Mutating an antibody Fv against a DUF4358 domain

The binder covers a mixed surface on the DUF4358 domain-containing protein from a Clostridiales bacterium: loops bearing acids, arginines and a tyrosine, one helical stretch offering leucines and a glutamine, and another offering a tyrosine and more acids.

Target: MAACTQQAEIKPAQAVYDTLLEKLPFEELTLLDTAQTALLLELDEGMLGDTAAGLDASRYTPEAVIVINTKNQADLDAITQALKAYKGRLLEEYRGYRPDEMFKIEDAKVFTKGFQAVFVISKDASLAEQALKDIQK

Starting antibody Fv: VH: QVQLVQSGAELKKPGASVKLSCKASGYTFTDHAISWVKQATGQGLEWIGEIDPHLGLTYYNEKFKGRATLTADKSTSTAYMELRSLRSEDSAVYFCARENRKEGLDIWGTGTTVTVSS VL: DIQMTQSPSSLSASVGDRVTITCKASDHIFNLLAWYQQKPGQAPRLLISGASTLQTGVPSRFSGSGTGKDYTLTISSLQPEDFATYYCQQYFKLPLTFGGGTKVEIK

In silico complex, binder last:
Amino acid sequence: MAACTQQAEIKPAQAVYDTLLEKLPFEELTLLDTAQTALLLELDEGMLGDTAAGLDASRYTPEAVIVINTKNQADLDAITQALKAYKGRLLEEYRGYRPDEMFKIEDAKVFTKGFQAVFVISKDASLAEQALKDIQK
Amino acid sequence: QVQLVQSGAELKKPGASVKLSCKASGYTFTDHAISWVKQATGQGLEWIGEIDPHLGLTYYNEKFKGRATLTADKSTSTAYMELRSLRSEDSAVYFCARENRKEGLDIWGTGTTVTVSS
Amino acid sequence: DIQMTQSPSSLSASVGDRVTITCKASDHIFNLLAWYQQKPGQAPRLLISGASTLQTGVPSRFSGSGTGKDYTLTISSLQPEDFATYYCQQYFKLPLTFGGGTKVEIK
Repeated sequence: MAACTQQAEIKPAQAVYDTLLEKLPFEELTLLDTAQTALLLELDEGMLGDTAAGLDASRYTPEAVIVINTKNQADLDAITQALKAYKGRLLEEYRGYRPDEMFKIEDAKVFTKGFQAVFVISKDASLAEQALKDIQK
Repeated sequence: QVQLVQSGAELKKPGASVKLSCKASGYTFTDHAISWVKQATGQGLEWIGEIDPHLGLTYYNEKFKGRATLTADKSTSTAYMELRSLRSEDSAVYFCARENRKEGLDIWGTGTTVTVSS
Repeated sequence: DIQMTQSPSSLSASVGDRVTITCKASDHIFNLLAWYQQKPGQAPRLLISGASTLQTGVPSRFSGSGTGKDYTLTISSLQPEDFATYYCQQYFKLPLTFGGGTKVEIK
């Protein structure tokens, strides 16, 4: 008999986003639509397919959750680079503004599985990583 | 219930300093930054700066940097703004306002009128 | 700094009129925009936050809309108590900046 191959399935972006908000101590994130997410990341809107993104409703913390499902590796690579560039812009901004929030940005990483990219800026990066691993199983 | 009570009107000469107070009540003082806003007679609103009383962090509008000093006293739940080297164009009503992370400036003090006589 | 351009600077209207005030940001502010009402001799009062969220106790005739750089405050049927000056304000980035204000006067 042929061996059964199981590919990791990419969950819908909103489902991953909702689960991360449940598992992590965010107060309230404001959802962005796809056009706003593209503007935030300095990307063309057409590159963002299935996307769920939220920012903290204030400017006092850079806390955020961004989940983007892409259709191919080239889009994933471009989106990963855009997320890293966004992280860099936040580091520059918050260093002079809210130094006590810098660690949240510094500890944040871009995670990928299949063609899904996830970027979480939270007060507990280890908890965020564990939550994401639990979701991705 | 949630209130910001500001100090009374001030008459000053050019070159003097003034220190205005803003006493908070009805909420946890350290949970919110306090902004200070200037309004000259018949004019719009101009943001001076903010103080985060929990962290002691301040941020100033560049127009007021070097002349304005924001402080806070956690033990009395009071924010202060000192403005130095007063000029006639500093004559204005000065408001303090509580910042809400999600809503902007949700609670305002009643304002303190500062008059700088020439 | 993000500049807020508010228009008109003043308008005259009658009770019952629909009033529209616009506010344009010089850069994207991601809906972190507030609207304030100020009557003579009083402090500003927060009406709307997050571009469109009505504050508790604010009548439903007030509404806010917009996204990106362009935002609108609408009063659907002007009432006598609505004659005041209105300010928009962005709170996306410091320094916090206000629009120049719109004085709404009785005709």

The structures here are models, and every effect on binding is predicted from them rather than measured. Binder residues are labelled HC (heavy chain) or LC (light chain), numbered sequentially along each chain rather than by an antibody scheme. The parent is the best design so far.

At the start, HC Glu50, HC Asp52 and HC Glu99 pair with the target's Arg59 or Arg98, while HC Arg101 and HC Lys102 pair with target Asp56 and Glu28. LC Phe30 rests on target Gln36, Leu39 and Leu40.

1. Q: What does HC L55K + L57K do in CDR-H2? A: Computed binding goes down. In the parent, HC Leu55 lies against target Asp100, and HC Leu57 grazes the target from Tyr97 to Asp100. The variant cannot be placed reliably, so the lysines' contacts are unknown and neither mutation can be blamed alone. The parent stays.

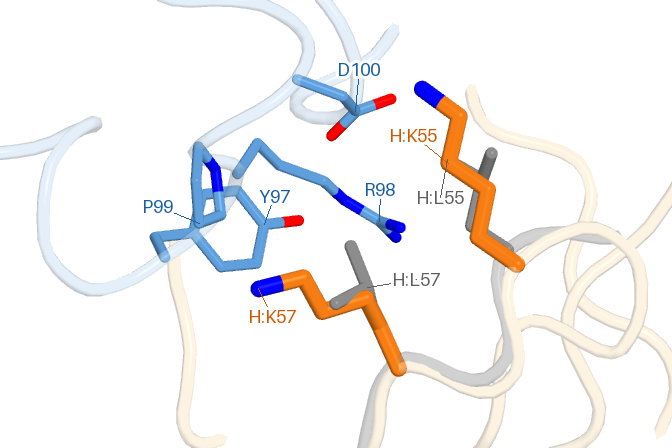
HC L55K + L57K, laid onto the parent's pose near target Tyr97, Arg98, Pro99 and Asp100, with old side chains gray, new ones orange and target residues blue. The close-ups each come from a single predicted structure, whose polar contacts are dashed; some don't hold up in repeat predictions, and the text doesn't count them.

2. Q: How does HC D52G + LC L32F fare? A: Computed binding goes down, and the pair is dropped. Glycine cannot keep the salt bridge from HC Asp52, in CDR-H2, to target Arg98. Phenylalanine adds bulk in CDR-L1, where LC Leu32 only brushes target Ala57. Either could be costly, but there is no dependable model of this complex.

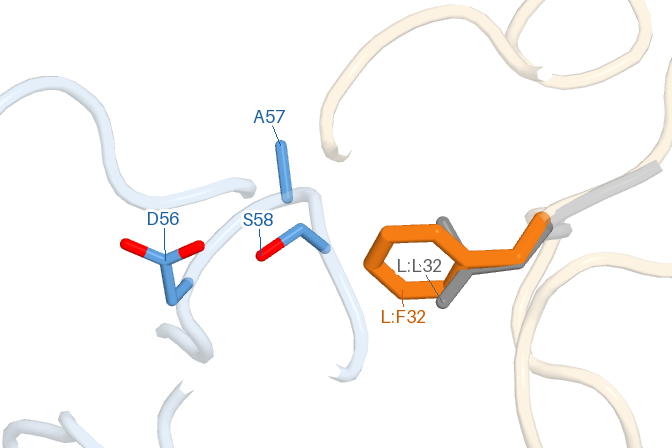
LC L32F, laid onto the parent's pose beside target Asp56, Ala57 and Ser58.

3. Q: What follows from LC L32F + F92L? A: This pair sends computed binding down. It adds a ring near target Ala57 and removes one from CDR-L3, where LC Phe92 lightly touches target Arg59. Such faint contacts do not explain the loss, and the variant's placement is uncertain. Neither mutation is kept.

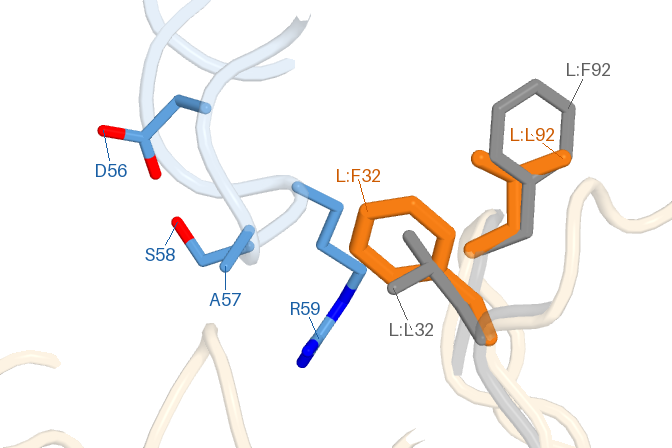
LC L32F + F92L, overlaid on the parent's pose with target Asp56, Ala57, Ser58 and Arg59.

4. Q: What is the effect of HC E50V in CDR-H2? A: Computed binding goes down, so the glutamate stays. HC Glu50 forms salt bridges with both target Arg59 and Arg98. Valine is short and nonpolar, and the variant has no trustworthy pose. Losing a polar partner for this basic patch is the likely cause.

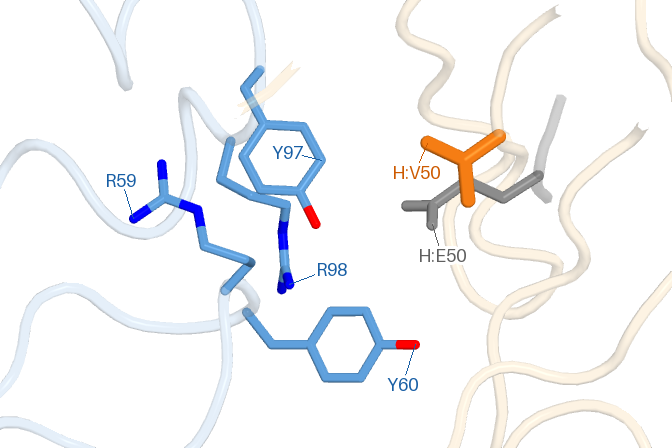
HC E50V with target Arg59, Tyr60, Tyr97 and Arg98.

5. Q: What happens with LC N31F in CDR-L1? A: Computed binding goes up. LC Asn31 scarcely reaches target Gln36, whereas LC Phe31 packs against target Thr30 and Leu32. Next door, LC Leu32 gains contact with target Ser58. The ring probably buries nonpolar surface that the small amide leaves uncovered. This variant becomes the parent.

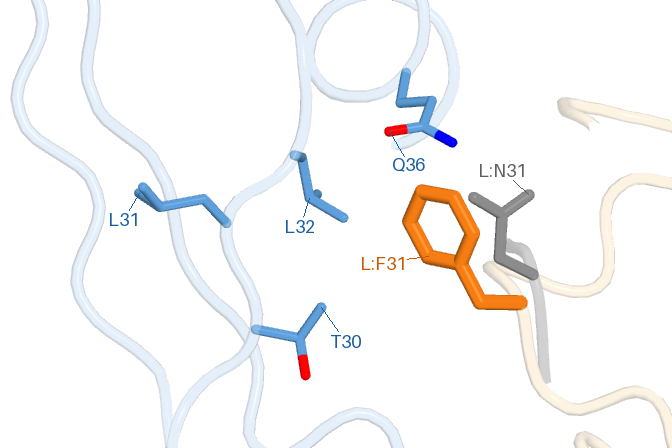
LC N31F with target Thr30, Leu31, Leu32 and Gln36.

6. Q: How does HC A33R + LC F30I compare with the parent? A: Computed binding goes up sharply, and both mutations are carried forward. In CDR-H1, HC Ala33 hardly meets target Tyr60. HC Arg33 packs on that ring, hydrogen-bonds to it through its own backbone, and forms further hydrogen bonds to target Tyr97 and the backbone of target Ser58 and Arg59. Arginine's reach and hydrogen-bond donors seem to outweigh the like charge of nearby target Arg98.

LC Ile30 keeps the phenylalanine's contacts with target Gln36 and Leu40 but not Leu32. Elsewhere, HC Glu50 gains a hydrogen bond to target Tyr97 and HC Leu57 settles against target Arg98, while HC Glu99 loses its hydrogen bond to target Tyr60. The contacts suggest a major role for the arginine, but this trial does not separate the mutations.

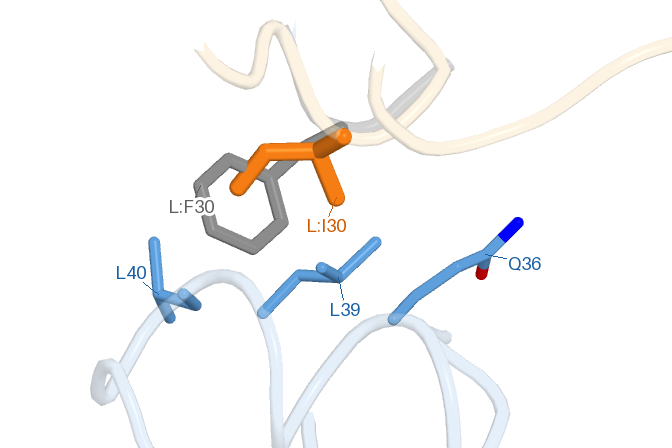
LC F30I with target Gln36, Leu39 and Leu40, the old binder laid onto the new pose.

7. Q: What does HC R33T + L57F do? A: Computed binding goes down steeply, and the parent stands. HC Thr33 still packs on and hydrogen-bonds to target Tyr60, but lacks the arginine's bonds to target Ser58, Arg59 and Tyr97. HC Phe57 lies on target Pro99 and Asp100, whereas the leucine lies on Arg98. Threonine is plausibly too short to span the site, though the ring may also contribute.

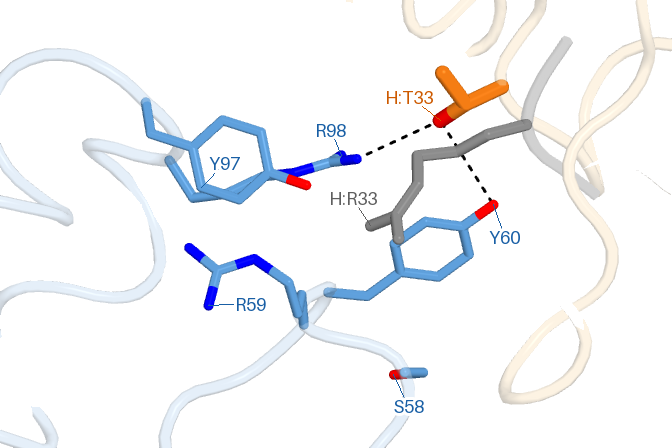
HC R33T with target Ser58, Arg59, Tyr60, Tyr97 and Arg98.

8. Q: What about HC D52G alone? A: With glycine, computed binding goes down. The salt bridge to target Arg98 gives way to a faint touch on target Tyr60, and HC Arg33 loses its backbone hydrogen bond to that tyrosine. Glycine offers no polar side chain and may also loosen the loop. The aspartate is retained.

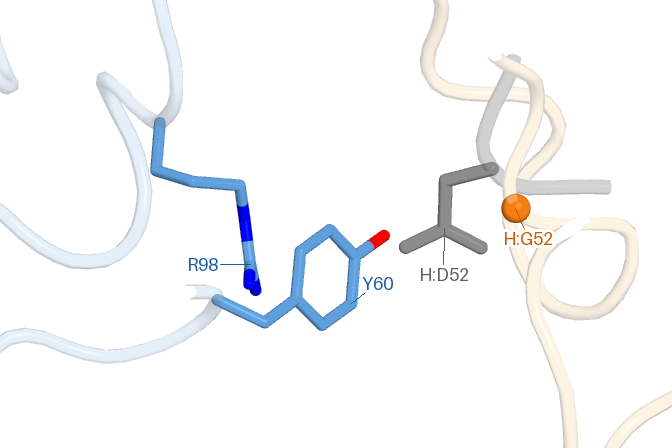
HC D52G with target Tyr60 and Arg98.

9. Q: How does HC H54K + L55K fare in CDR-H2? A: Computed binding goes up, giving a new parent. HC Leu55 only skims target Arg98 and Asp100, but HC Lys55 forms salt bridges with target Asp100 and Glu101, despite approaching the positive Arg98. HC position 54 has no lasting contact before or after. The bridges are the likeliest explanation, although neither mutation is tested alone. The loss in trial 1 may therefore reflect HC L57K or the different parent.

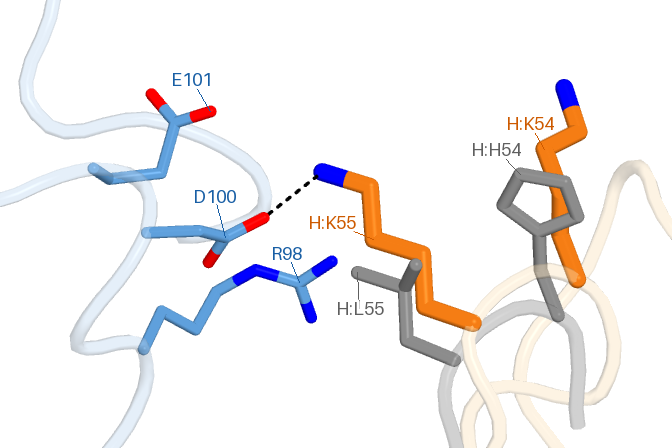
HC H54K + L55K with target Arg98, Asp100 and Glu101.

10. Q: What results from LC F92L + L96F in CDR-L3? A: Computed binding goes down by a wide margin, and both are discarded. LC Phe92 packs against target Leu40 in this parent, while LC Leu92 instead makes a backbone hydrogen bond to target Arg59. LC Leu96 grazes that arginine, but LC Phe96 finds no stable contact. HC Asp52 also loses its bridge to target Arg98, and HC Arg33 its bond to target Ser58, suggesting that the disturbance spreads across the chains.

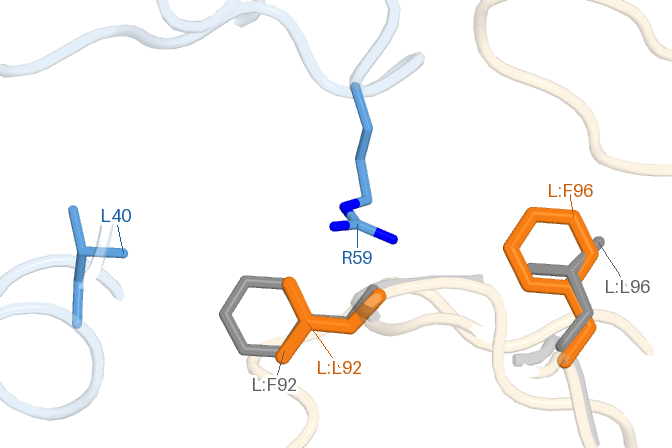
LC F92L + L96F with target Leu40 and Arg59.

11. Q: What does HC D52S do? A: Computed binding is about unchanged, so the parent stays. HC Ser52 trades the salt bridge with target Arg98 for a hydrogen bond to target Tyr60, and HC Lys55 loses its bridge to target Glu101. Set beside the glycine result, this suggests that a small polar side chain can serve here without a charge.

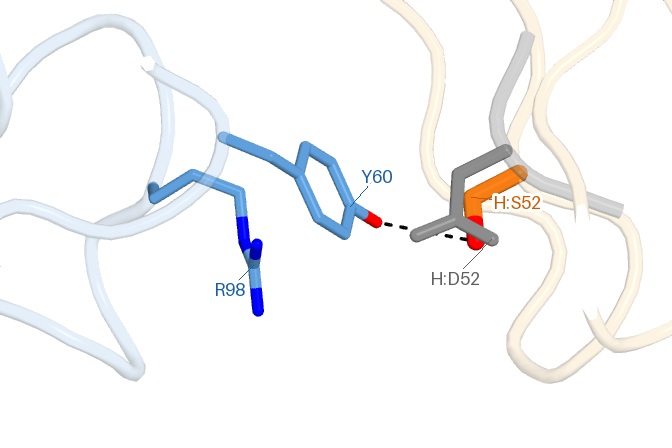
HC D52S with target Tyr60 and Arg98.

12. Q: What is the effect of LC P95A in CDR-L3? A: Computed binding holds roughly level. Neither proline nor alanine keeps contact with the target. Neighbouring LC Leu94 stops packing against target Arg59, apparently at little cost. The mutation is not adopted.

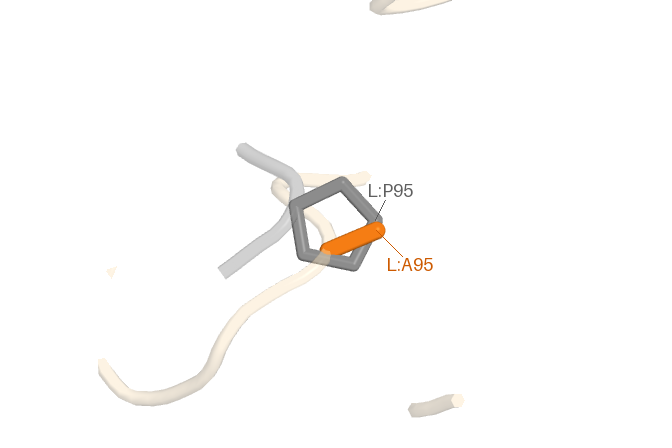
LC P95A, with no target residue close enough to draw.

13. Q: How does HC E103S + LC F31N compare? A: Computed binding stays about the same, as does the parent. HC position 103, in CDR-H3, has no persistent target contact either way. LC Phe31 now lies on target Leu32 and Gln36, whereas asparagine merely brushes Gln36. LC Ile30 gains a backbone hydrogen bond to target Gln36 but leaves Leu40. Given trial 5, a loss would be expected; the new bond or the serine may compensate, but the contacts do not settle it.

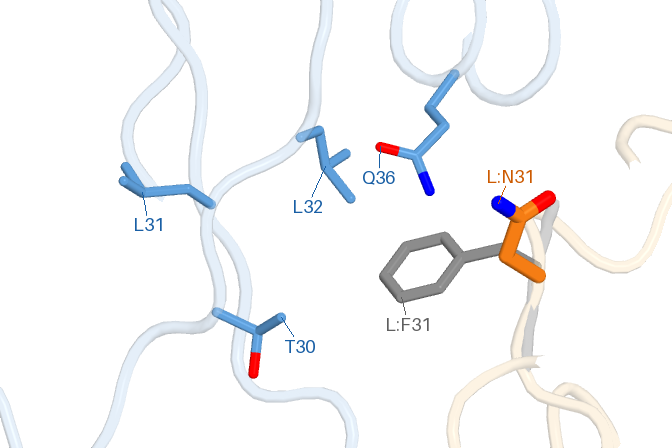
LC F31N with target Thr30, Leu31, Leu32 and Gln36.

14. Q: What happens with HC D52S + E99D? A: Computed binding goes down, and the pair is set aside. HC Asp52 bridges to target Arg98 and HC Glu99, in CDR-H3, grazes target Ser58 and Tyr60, but neither replacement holds a contact. The binder shifts, with HC Arg33 losing bonds to target Ser58 and Tyr60 and pairing with Glu28. Since HC D52S alone is neutral, the shorter acid at HC position 99 is implicated, by itself or in combination.

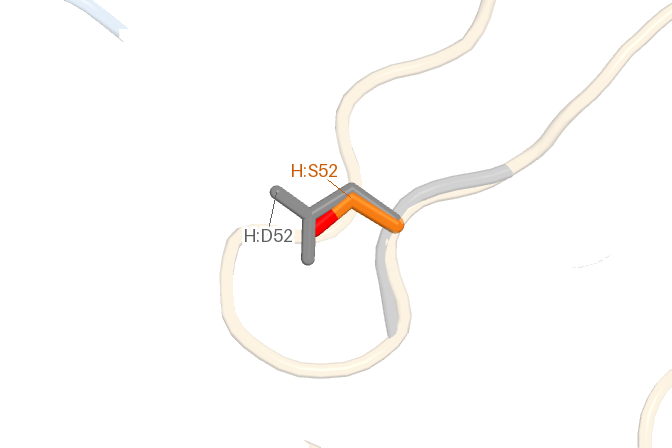
HC D52S, the old binder laid onto the new pose, with no target residue near enough to draw.

15. Q: What follows from HC R33A + E99D? A: Together they take computed binding down. HC Ala33 keeps the backbone hydrogen bond to target Tyr60 but gives up the packing on its ring and the bonds to target Ser58 and Tyr97. HC Asp99 only skims target Tyr60. The lost arginine contacts are a plausible cause, though the aspartate may share responsibility. The parent remains.

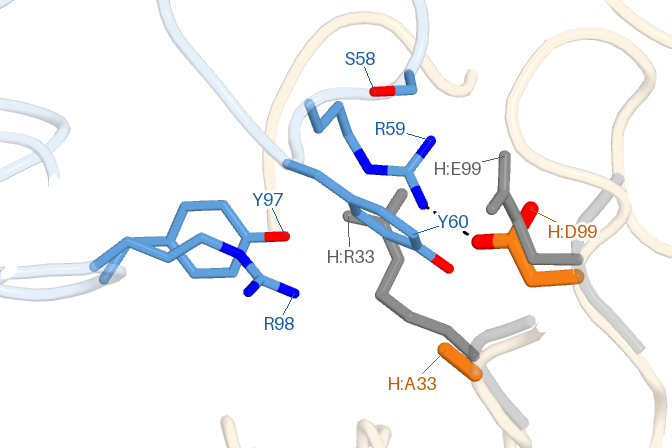
HC R33A + E99D with target Ser58, Arg59, Tyr60, Tyr97 and Arg98.

16. Q: How does HC Y59F + LC L96F fare? A: Computed binding goes down a long way, and neither is kept. In CDR-H2, HC Phe59 rests on target Tyr97 as the tyrosine does, while LC Phe96 loses the leucine's light touch on target Arg59. HC Arg33 loses bonds to target Ser58 and Tyr60, and HC Asp52 its bridge to target Arg98. LC L96F is shared with trial 10, so bulk near the junction of the chains is suspect, though it is never tested alone.

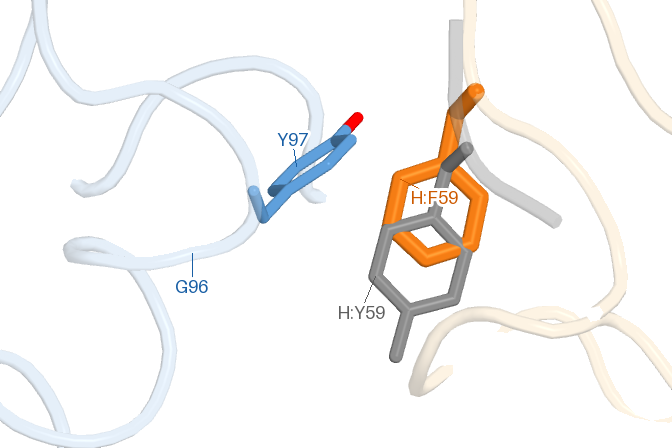
HC Y59F with target Gly96 and Tyr97.

The best design is the one from trial 9, carrying HC A33R + H54K + L55K and LC F30I + N31F. Its computed binding is far above that of the start, and its interface is modelled with confidence.

Final design: VH: QVQLVQSGAELKKPGASVKLSCKASGYTFTDHRISWVKQATGQGLEWIGEIDPKKGLTYYNEKFKGRATLTADKSTSTAYMELRSLRSEDSAVYFCARENRKEGLDIWGTGTTVTVSS VL: DIQMTQSPSSLSASVGDRVTITCKASDHIIFLLAWYQQKPGQAPRLLISGASTLQTGVPSRFSGSGTGKDYTLTISSLQPEDFATYYCQQYFKLPLTFGGGTKVEIK

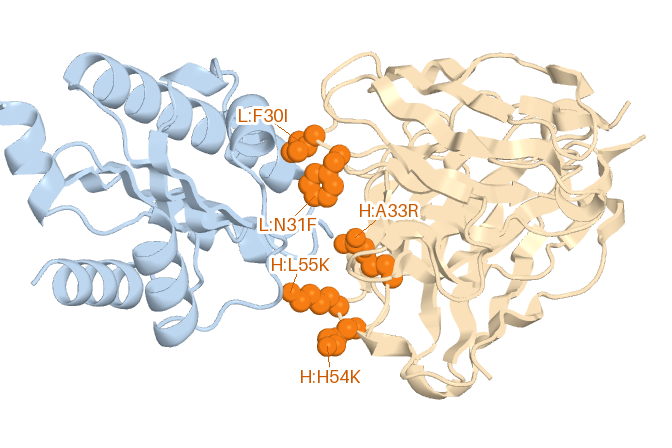
The whole final complex, with the target pale blue, the binder pale orange and side chains that differ from the start as orange spheres.

The predictions favor a polar network around target Ser58, Arg59, Tyr60, Tyr97 and Arg98. It draws on a long hydrogen-bond donor, HC Arg33, supported by HC Glu50 and a small polar residue, aspartate or serine, at HC position 52. HC Leu57, HC Tyr59 and LC Leu94 pack around it. Positive side chains suit the flanking acids, with HC Lys55 facing target Asp100 and Glu101, HC Arg101 facing target Glu27 and Asp56, and HC Lys102 facing target Glu28.

Over target Leu32, Gln36 and Leu40, the predictions favor nonpolar cover from LC Ile30, LC Phe31 and LC Phe92, although the benefit of LC Phe31 may depend on context. They disfavor valine at HC position 50 and glycine at HC position 52. On the weaker evidence of paired mutations, they also argue against short side chains at HC position 33, aspartate at HC position 99, and replacing HC Leu57, LC Leu32, LC Phe92 or especially LC Leu96 with the residues tried here.